Interviewer: How does a nanobody grip a patch that mixes acidic side chains, small alanines and exposed backbone, when every polar group it buries must give up water? The target is molybdenum cofactor biosynthesis protein B from an Acidobacteriota bacterium.

Target sequence: MDRGPRVRAAIITVSDSCAAGAKQDLTGPALARLLSENGWEIVATSVIPDEIEAIRSNVKEQVAESVRLIVLTGGTGISPRDVTPEAIRPMLDKEVPGLGELMRLRGLEQTEKAALSRSLAGCIEASLIFCLPGSTSGATQSLAAVLDLLPHAIDLLEGKTGH

Starting nanobody, numbered sequentially along the chain: QVQLVETGGGSVQAGDSLTLSCAASERISSFAFIGWYRQVPGKEREPVAALNIRTGRPNYADSVEGRFTISRDNAKNTMYLRMSSLKPEDTAVYYCAAKDMLSRGRYYQYWGQGTQVTVSS

Co-folded model of the target and the binder:
Amino acid sequence: MDRGPRVRAAIITVSDSCAAGAKQDLTGPALARLLSENGWEIVATSVIPDEIEAIRSNVKEQVAESVRLIVLTGGTGISPRDVTPEAIRPMLDKEVPGLGELMRLRGLEQTEKAALSRSLAGCIEASLIFCLPGSTSGATQSLAAVLDLLPHAIDLLEGKTGH
Amino acid sequence: QVQLVETGGGSVQAGDSLTLSCAASERISSFAFIGWYRQVPGKEREPVAALNIRTGRPNYADSVEGRFTISRDNAKNTMYLRMSSLKPEDTAVYYCAAKDMLSRGRYYQYWGQGTQVTVSS
């Protein structure tokens, strides 16, 4: 049975220092590798500053291109510059709190600091949106924690139930 | 189309200060970032300082933090790098750079021709 085309994903690194060119983005590539190794096609990567409009415009562009999985890394803590949840939450058709809870629970197995993460997930139209921690280990652990749920979640967004 | 021209380079002694200027042919407010890079012969160009135009937030390389200051004067379409407590290791060609509002990566689109800074011990 043909499995069909690979599902398309985009990765957005939210970081003032990376966007300024002052720091190398190690997290975006690590997420791209994790997704590619698990059957996802990475169709876009971006590095943008911790700014609400930059975040919103990039996500809107990917949704308009019918990218089914949009993963943001960075801006989920509680520092004054951390605005990713504030940018994304108002855009969501539905927030999926259980995904955010699962990512934090996995993170707590490694560090109590995961309790300070405001990571979240939800959907816009038929696209899944994930807001992950900015650290490479935090982001990859968070994505790994939910990875097996993603195909079913995509099917649900497309109206495909009963698998 | 976008022109960036550096001035203010020269030779100084360790411990001295020097201010570099970069004049832009377009309004500074039309960029997302402005920045300074430097290059020692035989090495890759490295970031020194950057300024997020919308927020005013600077970013500095570890080797210059506390010693260098990036700023701008919007009325003059000019950005600056004030370098204090200069060390021989700061000797390099310094380039100003600007990043387009639409840029989605870490790379700068517009570059000056460079100005030499030499710091003697």

Designer: Every structure and binding outcome here is a computed prediction, with no assay behind it. Each trial alters the template, meaning the best design so far. The starting nanobody has no reliable placement on the target.

Interviewer: Judge R54F in the binder's CDR2, where no contacts can yet be assigned. Does predicted binding drop?

Designer: Yes, it drops. The placement stays uncertain, so contacts cannot explain why.

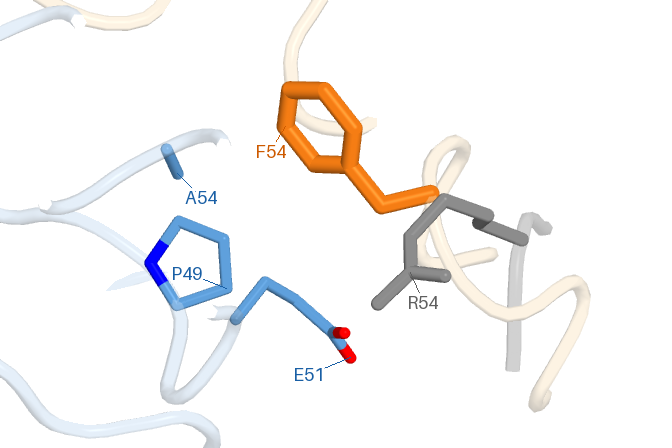
R54F near target P49, E51 and A54, with the old side chain gray, the new one orange and target residues blue. Here and below, any dashes link polar atoms that lie close in one sampled model; some don't hold up in repeat predictions, and the text doesn't count them.

Interviewer: Next door, the binder's T55 also lacks known partners. In what direction, if any, would T55Q move predicted binding?

Designer: Downward. The longer polar side chain leaves the pose unresolved, with no visible cause for the loss.

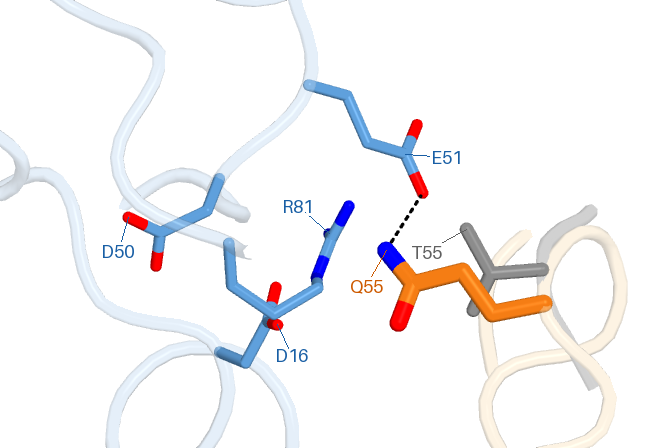
T55Q near target D16, D50, E51 and R81.

Interviewer: R57 is another CDR2 residue without assigned contacts. Up, down or flat: how does R57Q affect predicted binding?

Designer: Up, by a lot, and it becomes the template. A credible pose emerges, although Q57 makes no consistent target contact. Removing a positive charge may help indirectly, but the contacts do not show how.

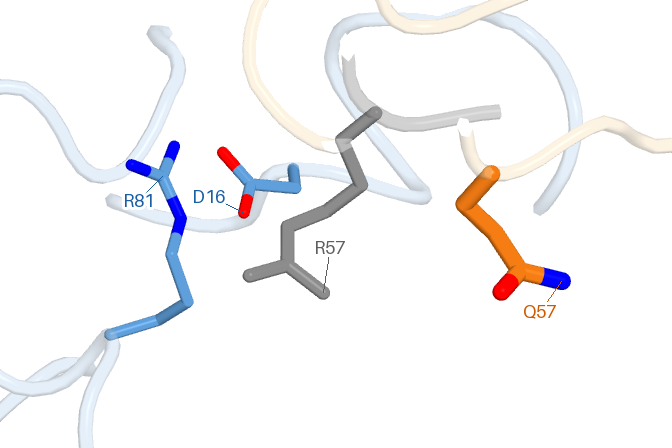
R57Q near target D16 and R81.

Interviewer: In CDR3, K99 hydrogen-bonds to the backbone of target A19. R104 lies against target S46, I48 and N58, bonds backbone to backbone with V47 and forms a salt bridge with E61. How does K99N/R104K affect the computed favourability of binding?

Designer: It falls sharply, and the pose becomes unreliable. Asparagine may be too short to reach target A19, though this pair cannot separate the substitutions.

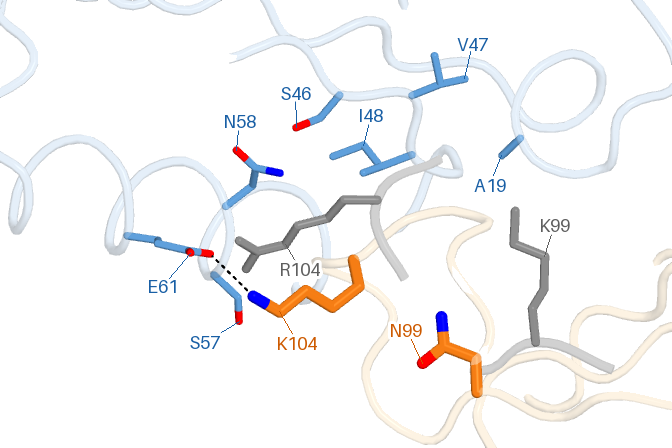
K99N/R104K near target A19, S46, V47, I48, S57, N58 and E61.

Interviewer: The binder's R54 now forms salt bridges with target E51 and E53, while G105 in CDR3 shares a backbone hydrogen bond with target V47. Predict the consequence of R54K/G105S for engagement.

Designer: Probably much weaker engagement, with no dependable placement. Lysine keeps the charge but lacks arginine's broad hydrogen-bonding head, and serine may crowd the backbone pairing. Either could be responsible.

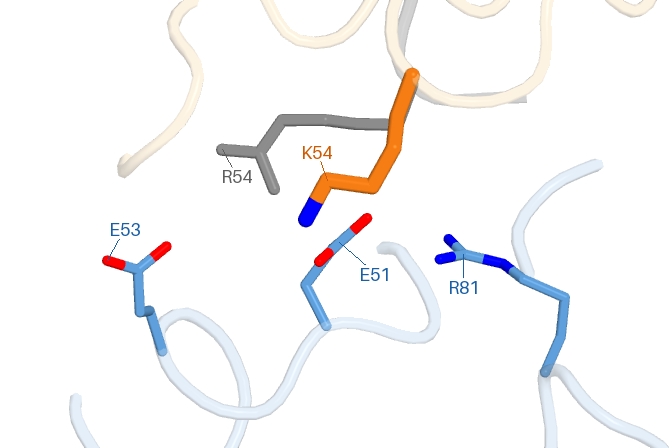
R54K laid onto the earlier design's pose, near target E51, E53 and R81.

Interviewer: S103 in CDR3 only grazes target V47 and I48. Does S103F lower predicted binding?

Designer: Yes, steeply, and the pose is lost. The large ring may disturb the loop's shape, but such faint contacts explain little.

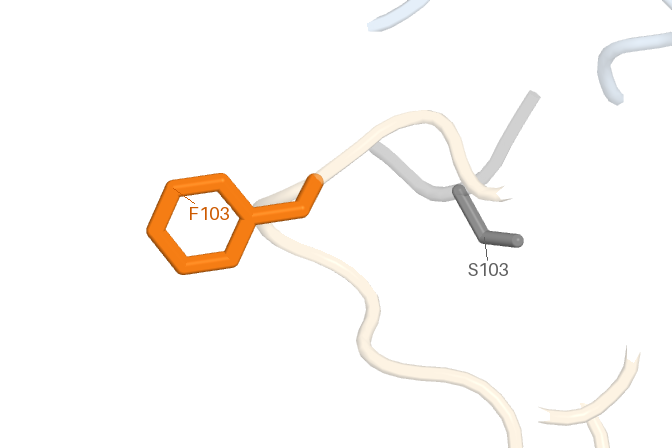
S103F laid onto the earlier design's pose, with no target residue close enough to draw.

Interviewer: The binder's R104 holds target V47 and E61, while R106 brushes target C18, A19, G21, K23, Q24, D25 and V47. Which way would R104K/R106Q move predicted binding?

Designer: Upward, and both substitutions enter the template. K104 keeps the bonds to target V47 and E61 and still touches S46, but leaves I48 and N58. Q106 hydrogen-bonds to the backbone of target C18, K23 and D25 and rests against C18 and V47. Its amide both donates and accepts hydrogen bonds, plausibly suiting exposed backbone, though neither substitution is tested alone. Lysine's fit here also casts suspicion on K99N in the earlier pair.

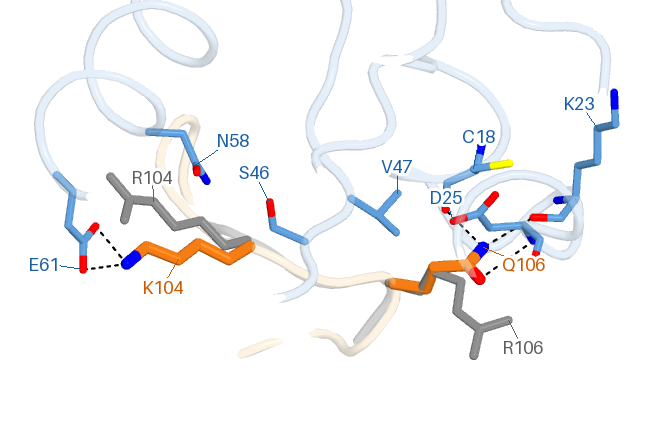
R104K/R106Q near target C18, K23, D25, S46, V47, N58 and E61.

Interviewer: N59 in CDR2 sits against target A22. Is predicted binding up, down or flat with N59A?

Designer: Down. A59 touches target S17 instead. The binder's N52 gains a hydrogen bond to target E51 and Q106 meets D25, but F33 loses target D16 and P49, and T55 loses R81. The smaller side chain may let the interface settle less snugly.

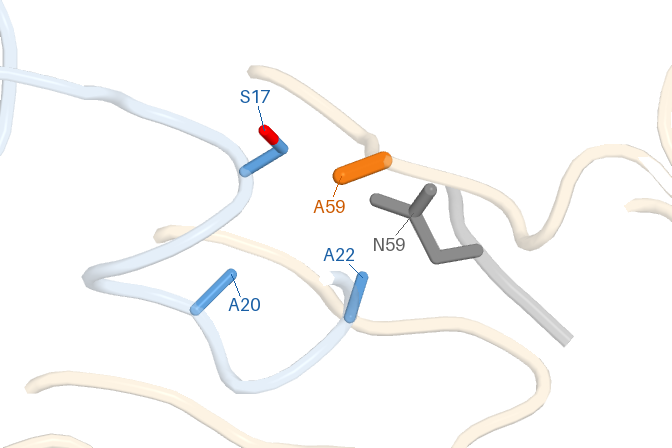
N59A near target S17, A20 and A22.

Interviewer: From that same asparagine against target A22, what does N59E do to the computed favourability of binding?

Designer: It goes up, and E59 joins the template. It keeps target A22 and hydrogen-bonds to S17, while the binder's Q106 settles against target D25. Glutamate seems to supply an acceptor with enough reach, where asparagine is shorter and alanine has none.

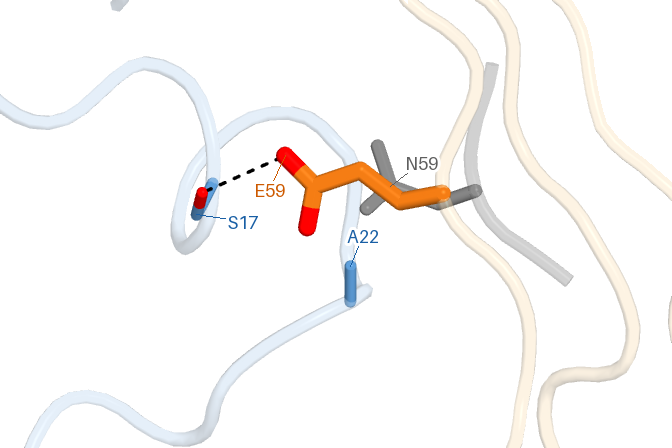
N59E near target S17 and A22.

Interviewer: In CDR2, N52 skims target D16 and R81, and T55 leans on that R81. What do you predict for N52D/T55I?

Designer: Probably far weaker engagement, without a trustworthy pose. Aspartate could be repelled by target D16, and isoleucine removes a hydroxyl in polar surroundings. Their shares of the loss are unknown.

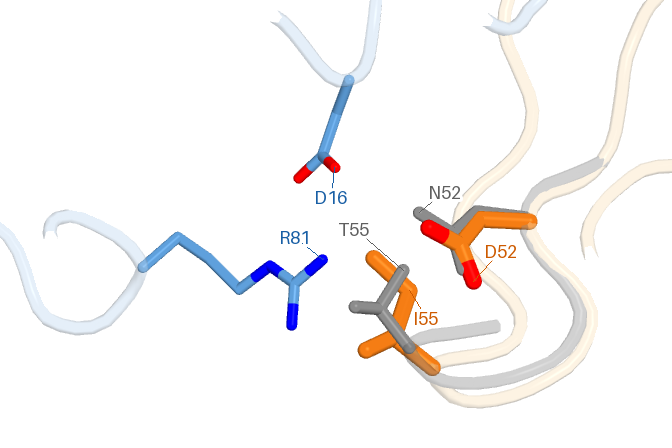
N52D/T55I laid onto the earlier design's pose, near target D16 and R81.

Interviewer: In this template, the binder's R54 lies along target E51 and forms a salt bridge with it. Does predicted binding drop with R54H?

Designer: Yes, heavily. H54 still touches target E51, but the salt bridge goes. So do the binder's F33 contact with target D16, its M101 contact with E51 and its E59 hydrogen bond to S17. Shorter and mostly neutral, histidine probably cannot anchor the loop as arginine does.

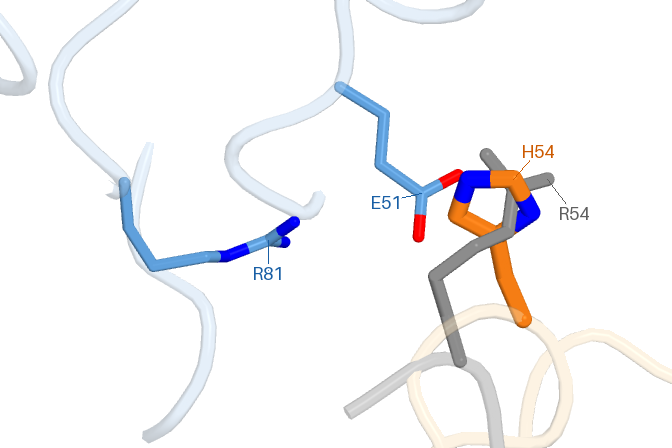
R54H near target E51 and R81.

Interviewer: F33 in CDR1 covers target D16, A19, A20 and P49, and the binder's G105 pairs with target V47. Where would F33M/G105R move predicted binding?

Designer: Far downward, leaving no credible pose. A flexible chain replaces a flat ring and bulk arrives at a close backbone contact, so either might do the damage.

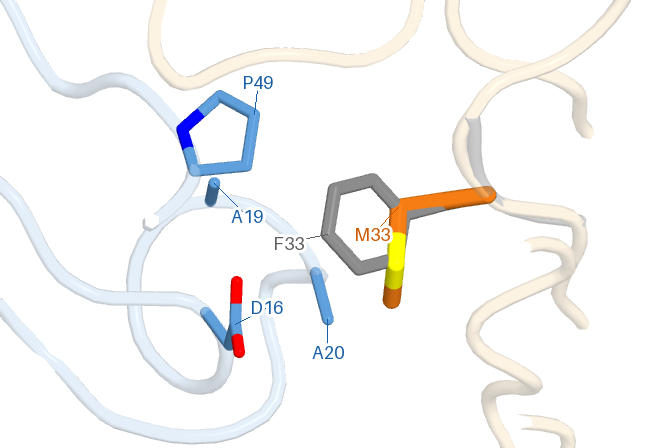
F33M laid onto the earlier design's pose, near target D16, A19, A20 and P49.

Interviewer: Take F33L alone, over that same target patch. Is the prediction up, down or flat?

Designer: Down by a wide margin, with the placement uncertain. Hydrophobicity alone seems insufficient, as leucine probably cannot span the target's alanines and proline as the ring does.

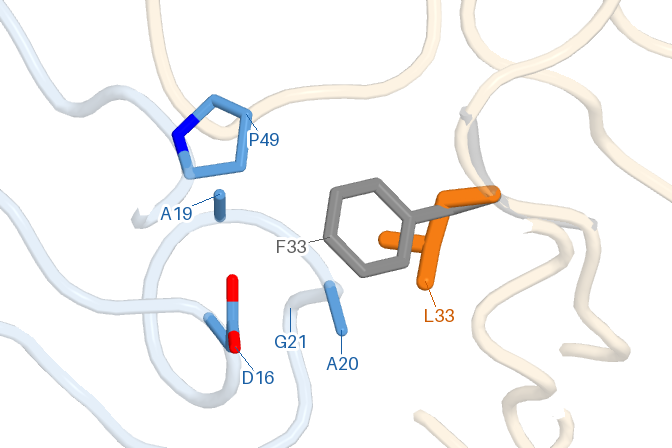
F33L laid onto the earlier design's pose, near target D16, A19, A20, G21 and P49.

Interviewer: The binder's N52 lightly touches target D16 and R81, and R54 pairs with target E51. How does N52R/R54Y affect computed favourability?

Designer: It goes down greatly, and no firm pose remains. Tyrosine cannot form the salt bridge, and the new arginine could crowd or repel target R81. Neither effect is isolated.

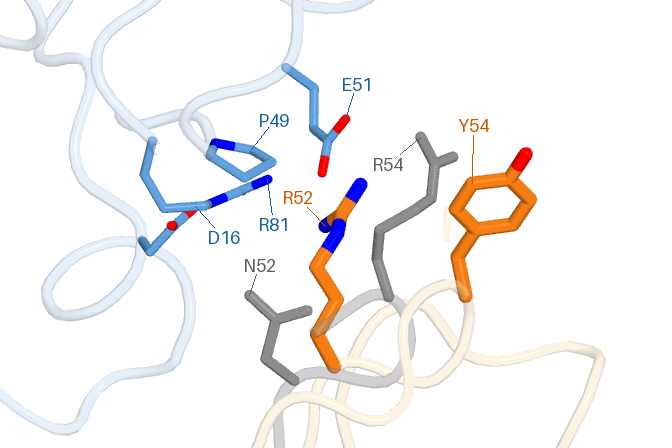
N52R/R54Y near target D16, P49, E51 and R81.

Interviewer: Predict the consequence of G105A alone, at the binder's backbone hydrogen bond with target V47.

Designer: Probably much weaker engagement. A105 has no lasting target contact. The binder's P47 and E59 pick up target A22 and A20 respectively, but F33 loses D16, T55 loses R81 and E59 loses its bond to S17. Even a methyl group seems to block the close approach or the backbone shape that glycine allows, consistent with the serine and arginine variants.

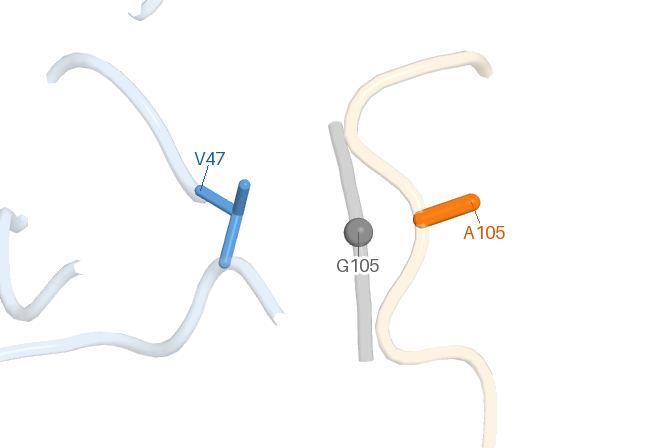
G105A near target V47.

Interviewer: Y108 in CDR3 rests on target A20 and hydrogen-bonds to its backbone. Does Y108V reduce predicted binding?

Designer: Yes, severely, and the pose becomes doubtful. Valine has neither the reach nor the hydroxyl, so it presumably gives up both interactions.

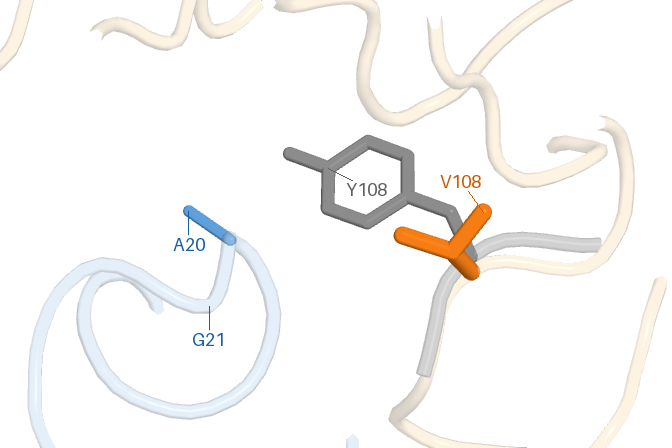
Y108V laid onto the earlier design's pose, near target A20 and G21.

Interviewer: A50 in CDR2 just reaches target A20, and M101 in CDR3 lies against target E51. In what direction would A50W/M101Y move predicted binding?

Designer: Strongly downward, with no settled placement. The added rings may overfill the space, but the pair does not reveal which matters.

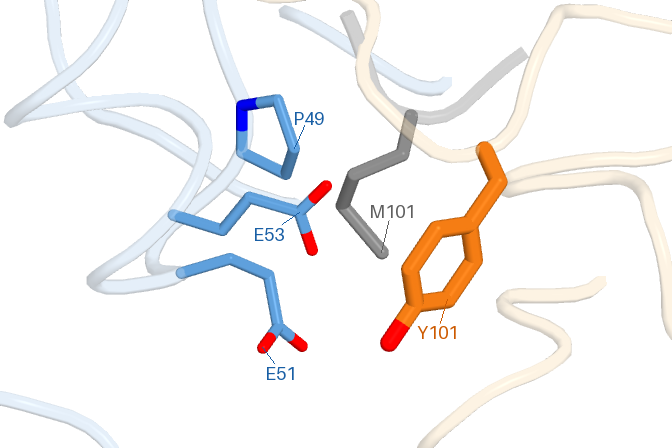
M101Y laid onto the earlier design's pose, near target P49, E51 and E53.

Interviewer: And A50G, at that light contact with target A20: is the prediction up, down or flat?

Designer: Far down. G50 still grazes target A20, but the pose shifts. The binder's P47 meets target A22 and N52 bonds to target E51, while E59 comes close to the like-charged target D16. The binder's F33, R54 and T55 lose packing against target D16, E51 and R81 respectively. Alanine's methyl may support the shape of the binding face.

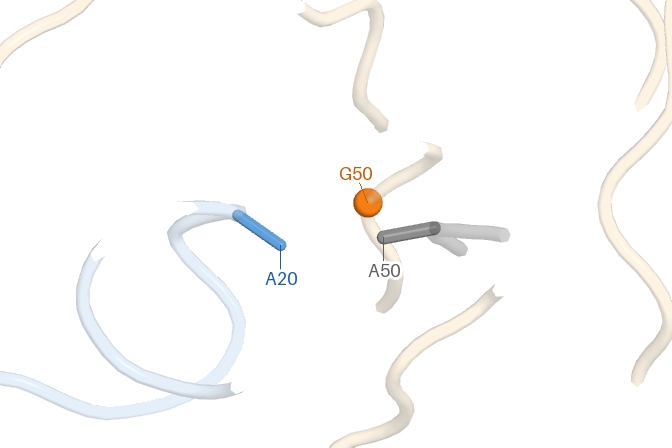
A50G near target A20.

Interviewer: Which design comes out best overall?

Designer: The one carrying R57Q/N59E/R104K/R106Q, with a confidently modelled interface and far better predicted binding than the start.

Its sequence: QVQLVETGGGSVQAGDSLTLSCAASERISSFAFIGWYRQVPGKEREPVAALNIRTGQPEYADSVEGRFTISRDNAKNTMYLRMSSLKPEDTAVYYCAAKDMLSKGQYYQYWGQGTQVTVSS

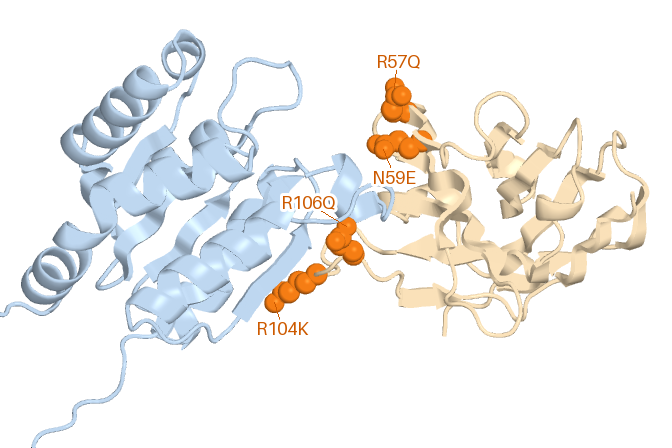
The whole final complex, with the target pale blue, the binder pale orange and side chains that differ from the start as orange spheres.

Interviewer: What does this target want from a binder?

Designer: The predictions favor a binder that satisfies exposed target backbone. In CDR3, K99 bonds to target A19, Y108 to A20, and the Q106 amide to C18, K23 and D25, while G105 pairs with V47. They favor positive side chains facing target glutamates, R54 at E51 and K104 at E61, and a long acceptor, E59, at target S17. The binder's aromatic F33 covers target A19, A20 and P49, with T55, M101 and L102 adding contacts to target R81, E51 and A54 respectively.

They also favor glutamine over arginine at binder position 57, and keeping alanine at 50. They argue against any side chain at 105, bulk at 103, trading the rings at 33 or 108 for aliphatic groups, and giving up the arginine at 54.